User: How can an antibody grip a site where greasy leucines sit right beside acidic side chains? The target is a MerR family transcriptional regulator from Sphingobacteriaceae, possibly just one domain, and the binder is an antibody Fv.

Target: MATEELIKATVFCTYHEIDYSFILLLEESGLLDLQLVEEEKFISHSQLQQLEQMTRLHQDLEINIAGIDAIVNLLQRMQEMREEMESMKNKLHFYE

Starting design: VH: DVQLQESGPGLVKPSQSLSLTCTVTGYSISSVYFWNWIRQFPGNKLEWMGYILYDGSTVYNPSLKSRISITRDTSKNQFFLQLNSVTTEDTATYYCAIRLSNFDYWGQGTLVTVSA VL: DIVLTQSPTIMSVSPGEKVTLTCSASSSVSTNRLYWYQQKPGSSPKVWIYSTSTLASGVPARFSGSGSGTSYSLTISSMEAEDAASYFCLQKSFSSRTFGGGTKLELK

A model of the two together, with the target as the first chain:
């Protein structure tokens, strides 16, 4: 924690011109992890790329939290399928 | 101060529908909070049933998806639970609750008994 | 979806003893998404610990939380009579909230 870069959630919202309530909705939905430091909410640097993507989905495409949740679930399922394909590919190679 | 109060029939017969109202004071149900129904069975097990969001969209526990409906009336500042085709296994204390970030506030709960 | 298992269902502890309550997950859970609730008889549950280790307002300092992955715990450094209650873990995921089965903590 002390070695990881953190950005205030309010600063992120100001920069991207989004409502702070969107950040809280993402956290409660399990789509974003916030760190509470002295009564302030912070975003770890490692989450910024994904958070910026979710923000663009919301702002540019008007996708709500439910839609963002569905997209994240689909991406996770696609990754699971890719891993299964790699596993089957490795299994076939083993029989060579 | 926010207050949530559950209300509805305390006794429901099997195969009927369970209908409950959560009356909210102190906050608008159009606020950004998650407006939840949670139940607690005899033996203390807790089950999250679902929520309705500020925009009226809903998310349900998959185990209840075919039987549950959560709705709201913003003019009365109330949100509602309907659970269809109940059995004695649906006997529980039903809570409505606000959840967002560090805010976690529950009503006092209402017991609903499903019995012939 | 994720199943949270709390064992034992009932735990009896003498005053002043250290208490450790466990919560095991069927798959990995983010530390930010694991919560603990306390419930006393006749009352609704109250959030007790946020995000694995952050104590809710008014929670005595003798409480602490820890864990990662599939294994989480709530610890009371020295049991007090007022700590007798049921304790539930909760995880949040995208479209689901899951409670553990709870552990009833009793004073011997």
């Amino acid at each position: 924690m002390a070695t990881e870069e953190l950005i205030k959630a309010t600063v992120f919202c100001t920069y991207h011109e989004i409502d702070y309530s969107f950040i809280l909705l993402l956290e409660e939905s399990g789509l974003l992890d916030l760190q509470l430091v002295e009564e302030e909410k912070f975003i770890s640097h490692s989450q910024l790329q994904q958070l910026e993507q979710m923000t663009r989905l919301h702002q540019d495409l008007e996708i709500n939290i439910a839609g963002i949740d569905a997209i994240v679930n689909l991406l996770q399922r696609m990754q699971e399928m890719r891993e299964e394909m790699e596993s089957m590919k490795n299994k076939l190679h083993f029989y060579e | 101060d926010v207050q949530l109060q559950e209300s509805g029939p305390g006794l429901v017969k099997p195969s009927q529908s369970l209908s409950l109202t959560c009356t909210v004071t102190g906050y608008s149900i159009s606020s950004v909070y998650f407006w939840n129904w949670i139940r607690q069975f005899p033996g203390n097990k807790l089950e999250w049933m679902g929520y309705i969001l500020y925009d009226g969209s809903t998310v349900y526990n998959p185990s209840l998806k075919s039987r549950i409906s959560i709705t709201r009336d913003t003019s009365k500042n109330q949100f509602f639970l309907q659970l269809n085709s109940v059995t004695t296994e649906d006997t529980a204390t039903y809570y409505c609750a606000i959840r967002l970030s560090n805010f976690d506030y529950w009503g006092q709960g209402t017991l609903v008994t499903v019995s012939a | 979806d994720i199943v949270l298992t709390q064992s034992p269902t009932i735990m009896s502890v003498s005053p002043g003893e250290k208490v450790t309550l466990t919560c095991s997950a069927s798959s990995s859970v983010s530390t930010n998404r694991l919560y603990w609730y306390q419930q006393k008889p006749g009352s609704s549950p109250k959030v007790w610990i946020y995000s694995t280790s952050t104590l809710a307002s008014g929670v005595p300092a003798r409480f602490s939380g820890s864990g990662s992955g599939t294994s989480y715990s709530l610890t009371i450094s020295s049991m007090e009579a007022e700590d007798a209650a049921s304790y539930f873990c909760l995880q949040k995921s995208f479209s689901s909230r899951t409670f553990g089965g709870g552990t009833k903590l009793e004073l011997k």

Expert: It has to cover the leucines while giving the carboxylates polar partners to replace water. At the start, heavy chain (HC) residues cover target L24 and L25, while HC R99 and light chain (LC) residues K92 and R97 form salt bridges with target E28. All structures and binding changes here are computed predictions, not measurements.

Numbering runs sequentially along each chain, and residues without HC or LC belong to the target. Each round builds on the best design so far and is judged against it.

User: What does HC N102T do?

Expert: It is expected to hurt, so it is dropped. The asparagine only grazes L36 and K41, and the variant has no reliable pose. Such slight contacts do not explain the loss.

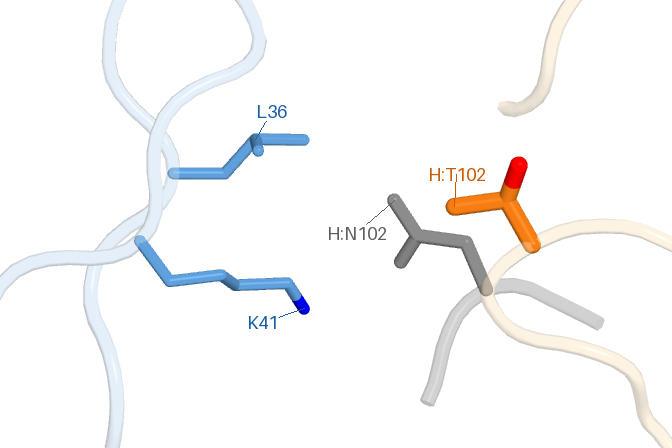
HC N102T overlaid on the earlier pose near L36 and K41, with the old side chain gray, the new one orange and target residues blue. Here and below, any dashes link polar atoms that lie close in one sampled model; the discussion ignores those that don't recur across predictions.

User: And HC R99S?

Expert: This swap is expected to help, and it is kept. A salt bridge to E28 becomes a hydrogen bond. With LC K92 and LC R97 already pairing with that glutamate, another positive charge may be unnecessary.

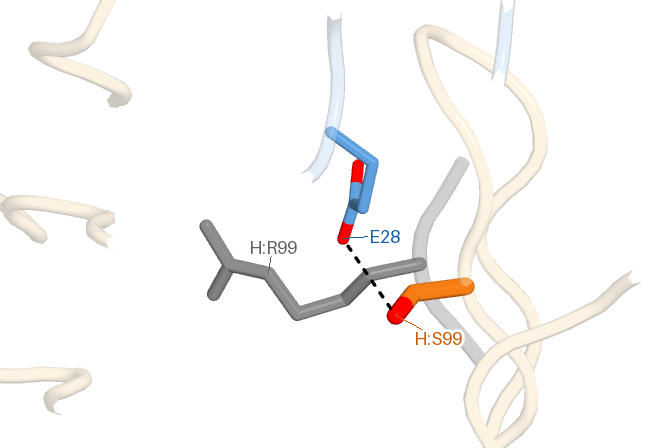
HC R99S beside target E28.

User: What about HC Y54R/L100Y with LC N32R?

Expert: Together they are expected to hurt and are discarded. Beforehand, HC Y54 lies against L25, HC L100 covers L24 and L25, and LC N32 touches D33 and hydrogen bonds to the L34 backbone. The variant cannot be placed reliably. Arginine may suit the leucine patch poorly, but no swap is tested alone.

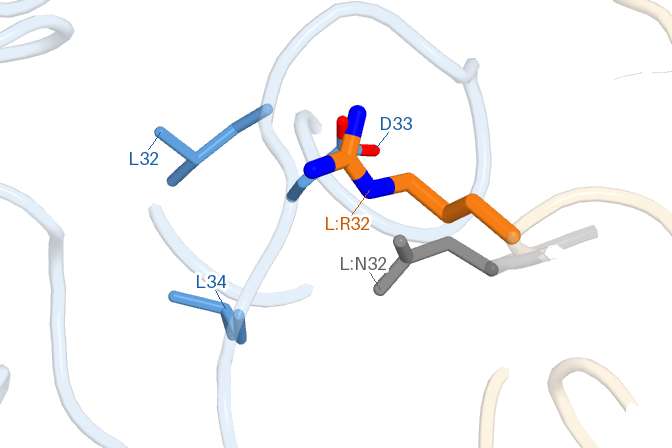
LC N32R overlaid on the earlier pose near L32, D33 and L34.

User: How does HC L100K with LC S93E/F94Q fare?

Expert: It is expected to hurt badly and is not kept. HC L100 covers the leucines, LC S93 brushes S29, and LC F94 rests on S29, I65, A66 and D69. The new contacts are uncertain, but trading two hydrophobic side chains for polar ones plausibly costs packing.

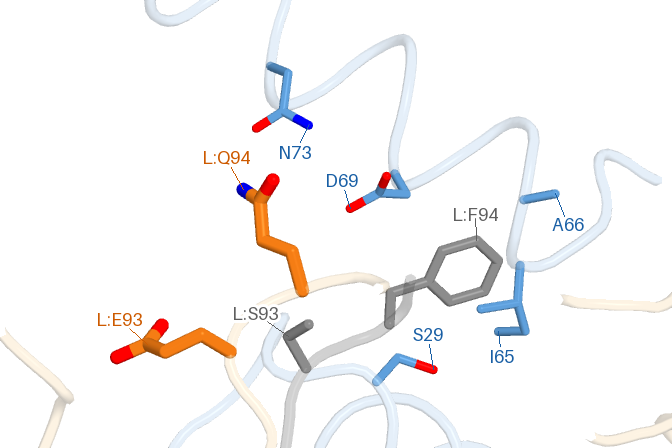
LC S93E/F94Q overlaid on the earlier pose near S29, I65, A66 and D69.

User: And HC V32I/Y54R with LC R97D?

Expert: This set is expected to hurt greatly, so it goes too. HC V32 contacts S21 and L25, HC Y54 contacts L25, and LC R97 holds both the backbone and carboxylate of E28. No dependable pose emerges. Aspartate could repel E28, though the other swaps may share the blame.

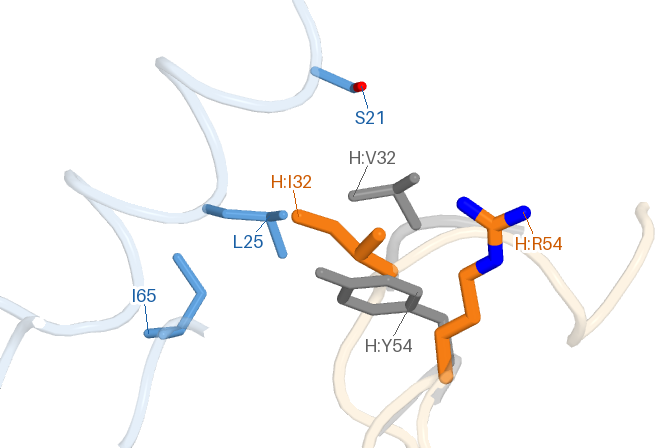
HC V32I/Y54R overlaid on the earlier pose near S21, L25 and I65.

User: What comes of LC T31H/F94Y?

Expert: The pair is expected to help and joins HC R99S. LC Y94 preserves the ring's contacts with S29, I65, A66 and D69, and its backbone now hydrogen bonds to that of S29. Neither residue at LC 31 has a steady contact at this stage. The tyrosine offers the more visible explanation, but its contribution is not isolated.

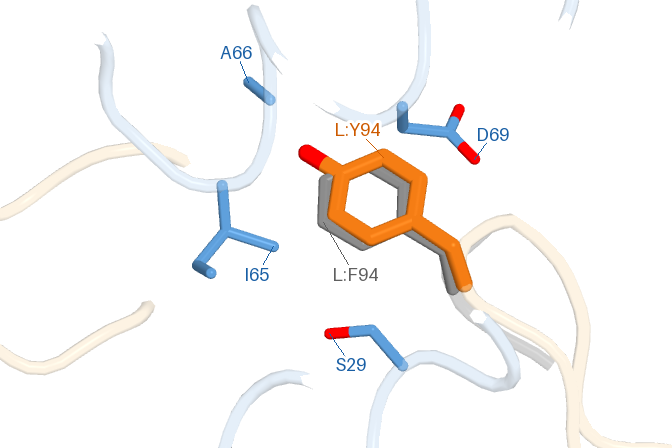
LC F94Y with target S29, I65, A66 and D69.

User: What about HC S99N?

Expert: It is expected to hurt a great deal, so serine stays. Asparagine loses the hydrogen bond to E28 and hardly reaches that residue. The pose shifts, and the backbone bond between LC Y94 and S29 disappears, suggesting that one small change can unsettle both chains.

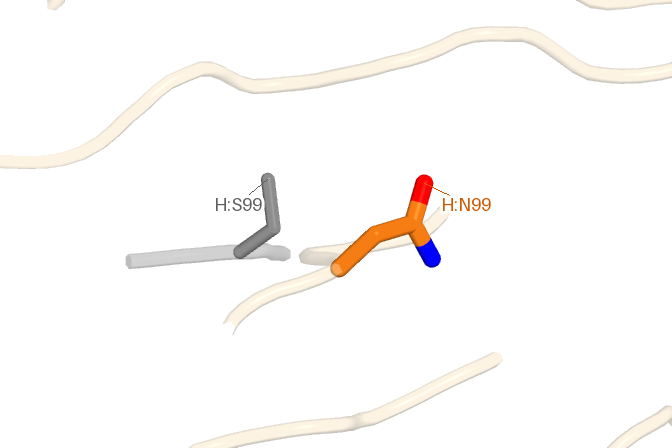
HC S99N, with the old binder overlaid on the new pose.

User: And HC Y33H/F34Y/Y54F?

Expert: These are expected to hurt severely and are set aside. HC Y33 has no steady contact, HC F34 sits against L25 and E28, and HC Y54 touches L25. Without a trustworthy pose for the variant, the cause remains open.

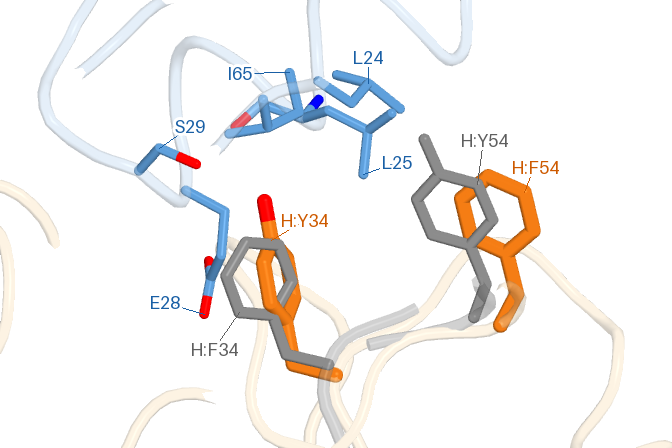
HC F34Y/Y54F overlaid on the earlier pose near L24, L25 and E28.

User: How about HC S101P/N102I with LC Y94N?

Expert: The combination is expected to hurt sharply and is dropped. HC S101 hydrogen bonds to E27 and K41 and, through its backbone, to E28. HC N102 skims L36 and K41, while LC Y94 spans the patch around I65. The new arrangement is unclear, but proline lacks both a hydroxyl and a backbone NH, and asparagine lacks a ring, so bonding and packing could both suffer.

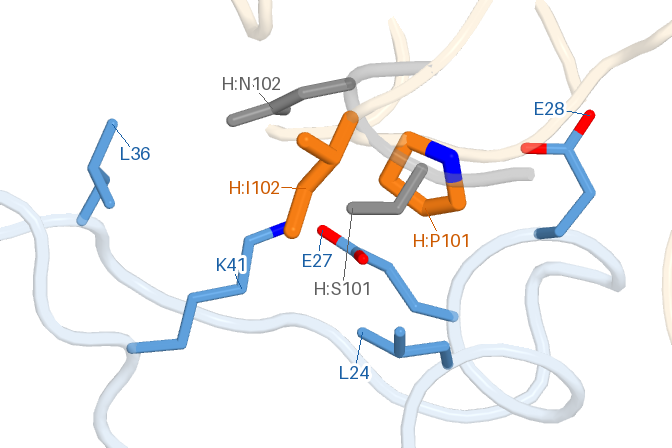
HC S101P/N102I overlaid on the earlier pose near E27, E28, L36 and K41.

User: What does HC D55L/S99T/S101T do?

Expert: It is expected to hurt heavily, and nothing carries forward. HC D55 only brushes N64, whereas the serines supply hydrogen bonds to E27, E28 and K41. Threonine retains a hydroxyl, but its branching might strain the loop. With no reliable pose, that is conjecture.

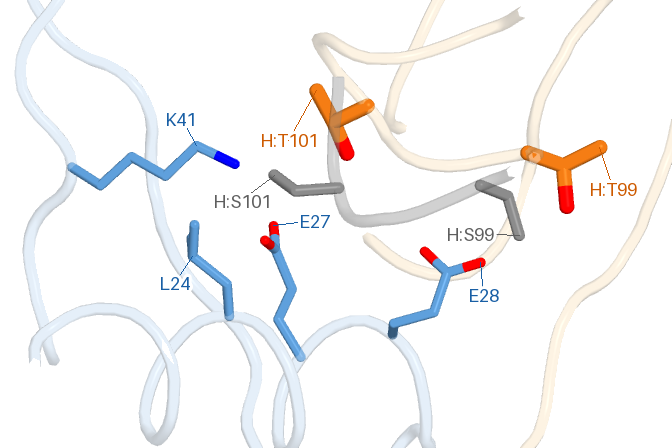
HC S99T/S101T overlaid on the earlier pose near E27, E28 and K41.

User: And HC Y33H/F34Y by themselves?

Expert: They are expected to hurt badly and are rejected, so the earlier loss does not require HC Y54F. Again the variant has no clear placement. An added hydroxyl may fit poorly where HC F34 meets L25 and E28.

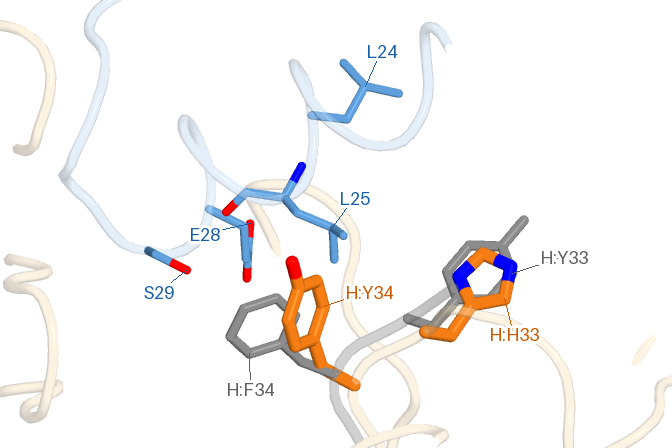
HC Y33H/F34Y overlaid on the earlier pose near L24, L25, E28 and S29.

User: What about HC V32T/Y54F with LC S93T?

Expert: As a group they are expected to help, and all are kept. Their own contacts hardly change: HC T32 meets S21 and L25, HC F54 meets L25, and LC T93 grazes S29. Elsewhere, LC R33 gives up packing against G30 and gains a salt bridge to E27, while LC S51 gains a hydrogen bond to D33. The benefit may therefore be indirect.

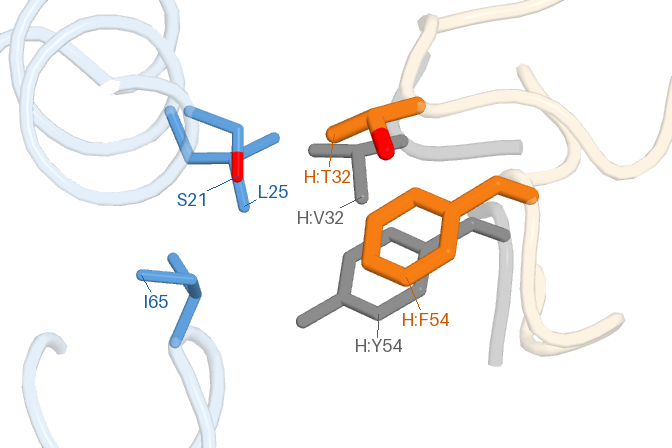
HC V32T/Y54F with target S21, L25 and I65.

User: How does HC Y33H/F34Y fare on this background?

Expert: Once more it is expected to hurt greatly and is discarded. Going in, HC Y33 still lacks a steady partner and HC F34 leans on E28. The variant's contacts cannot be resolved.

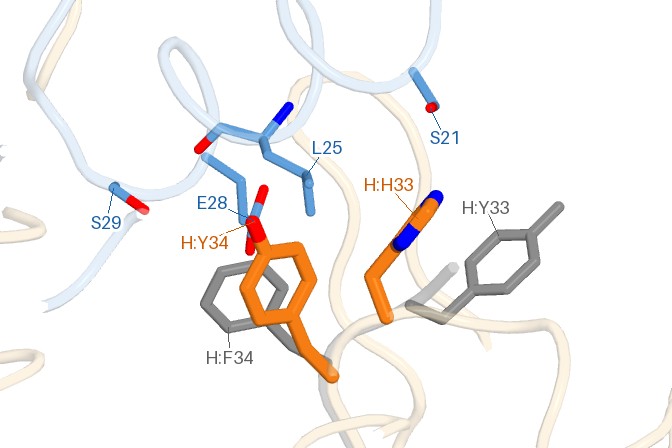
HC Y33H/F34Y overlaid on the earlier pose near S21, L25, E28 and S29.

User: And HC Y33H/S99L/N102P?

Expert: This set is expected to help, giving a new best design so far. The pose shifts. Unlike the tyrosine, HC H33 packs against L24 and E28 and hydrogen bonds to E28. HC L99 loses serine's bond to E28 and only skims E27 and E28. HC P102 trades a hydrogen bond to K41 for packing against L34 and L36.

Nearby, HC F34 gains a backbone bond to E28, and HC L100 exchanges L25 for E27. HC S101 loses its bonds to E28 and K41 but adds a backbone bond to E27. Histidine may be taking over the role of HC S99. Its presence here also casts suspicion on HC F34Y in the earlier losses, although histidine might need these companion swaps.

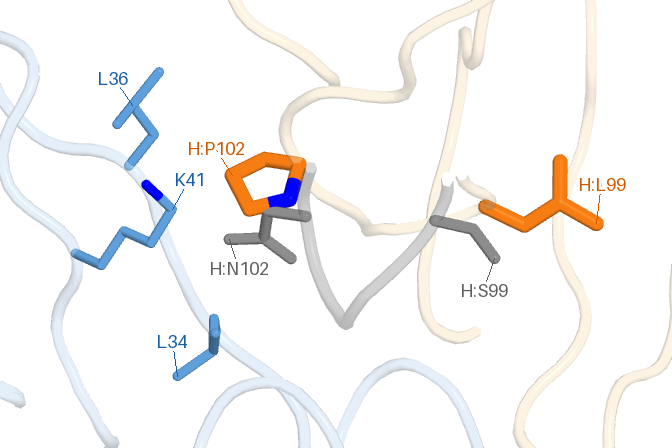
HC S99L/N102P near L34, L36 and K41, with the old binder overlaid on the new pose.

User: What about HC L99F/L100K with LC S51L?

Expert: They are expected to hurt severely and are left out. HC L99 makes little contact, but HC L100 lies against L24, E27 and E28, and LC S51 hydrogen bonds to D33. No convincing pose results. Added bulk, a charge beside L24 or the lost hydroxyl could each contribute.

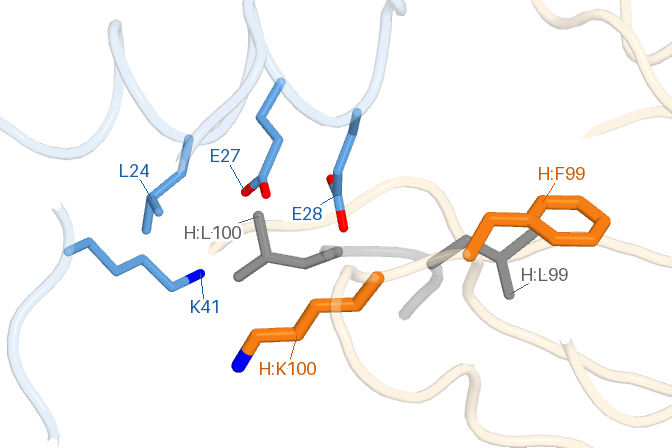
HC L99F/L100K with target L24, E27, E28 and K41.

User: And LC R97Y?

Expert: The swap is expected to hurt a lot, so arginine stays. Tyrosine keeps the hydrogen bond to the E28 backbone, yet packing is lost between HC T32 and S21, HC P102 and L34, and LC K92 and G30. Arginine's charge or shape may help seat the whole binder.

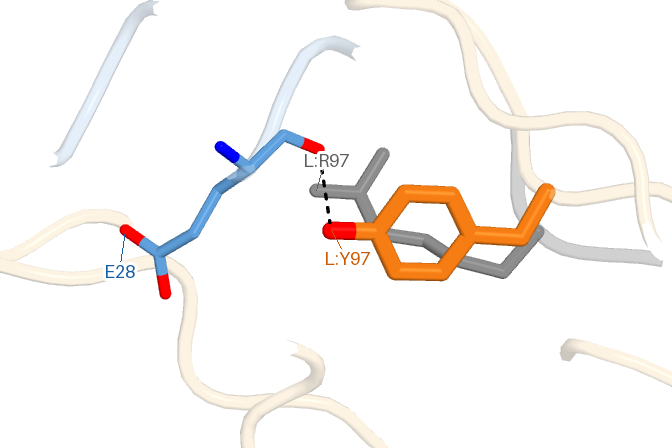
LC R97Y beside target E28.

User: Which design comes out best overall?

Expert: The one carrying HC V32T/Y33H/Y54F/R99L/N102P and LC T31H/S93T/F94Y. It is predicted to bind far better than the start, with a confidently modelled interface.

Final design: VH: DVQLQESGPGLVKPSQSLSLTCTVTGYSISSTHFWNWIRQFPGNKLEWMGYILFDGSTVYNPSLKSRISITRDTSKNQFFLQLNSVTTEDTATYYCAILLSPFDYWGQGTLVTVSA VL: DIVLTQSPTIMSVSPGEKVTLTCSASSSVSHNRLYWYQQKPGSSPKVWIYSTSTLASGVPARFSGSGSGTSYSLTISSMEAEDAASYFCLQKTYSSRTFGGGTKLELK

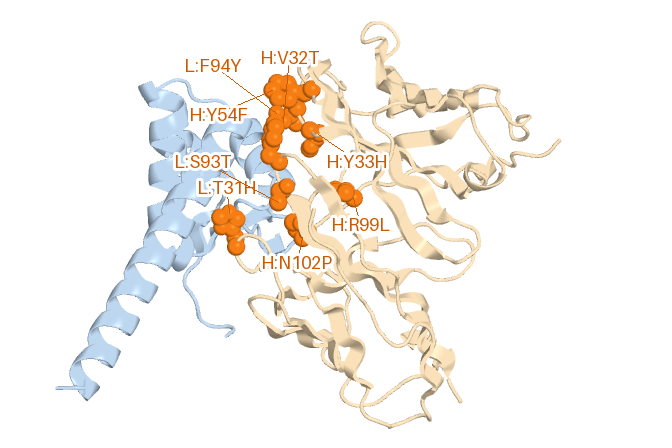
The final complex, with the target pale blue, the binder pale orange and side chains that differ from the start as orange spheres.

User: So what does this target want from a binder?

Expert: The predictions favor well-placed polar partners for its acidic residues. E28 takes hydrogen bonds from HC H33 and the HC F34 backbone, while LC R97 holds its main chain. E27 pairs with HC S101 and LC K92, and D33 with LC R33 and LC S51.

Around these, they favor nonpolar packing: HC F34 and HC F54 on L25, HC L100 on L24, HC P102 on L34 and L36, and an aromatic ring at LC 94 over I65 and A66. In the final model, LC H31 also touches L31 and V72 and hydrogen bonds to N73 and Q76.

They disfavor replacing LC R97 and, on evidence from combined swaps only, charges at HC 54 or HC 100, tyrosine at HC 34, and replacing HC S101. HC 99 appears to depend on its neighbors: serine outperforms arginine and asparagine, while leucine is accommodated when HC H33 bonds to E28. Despite the site's acidity, simply adding positive charge is not favored.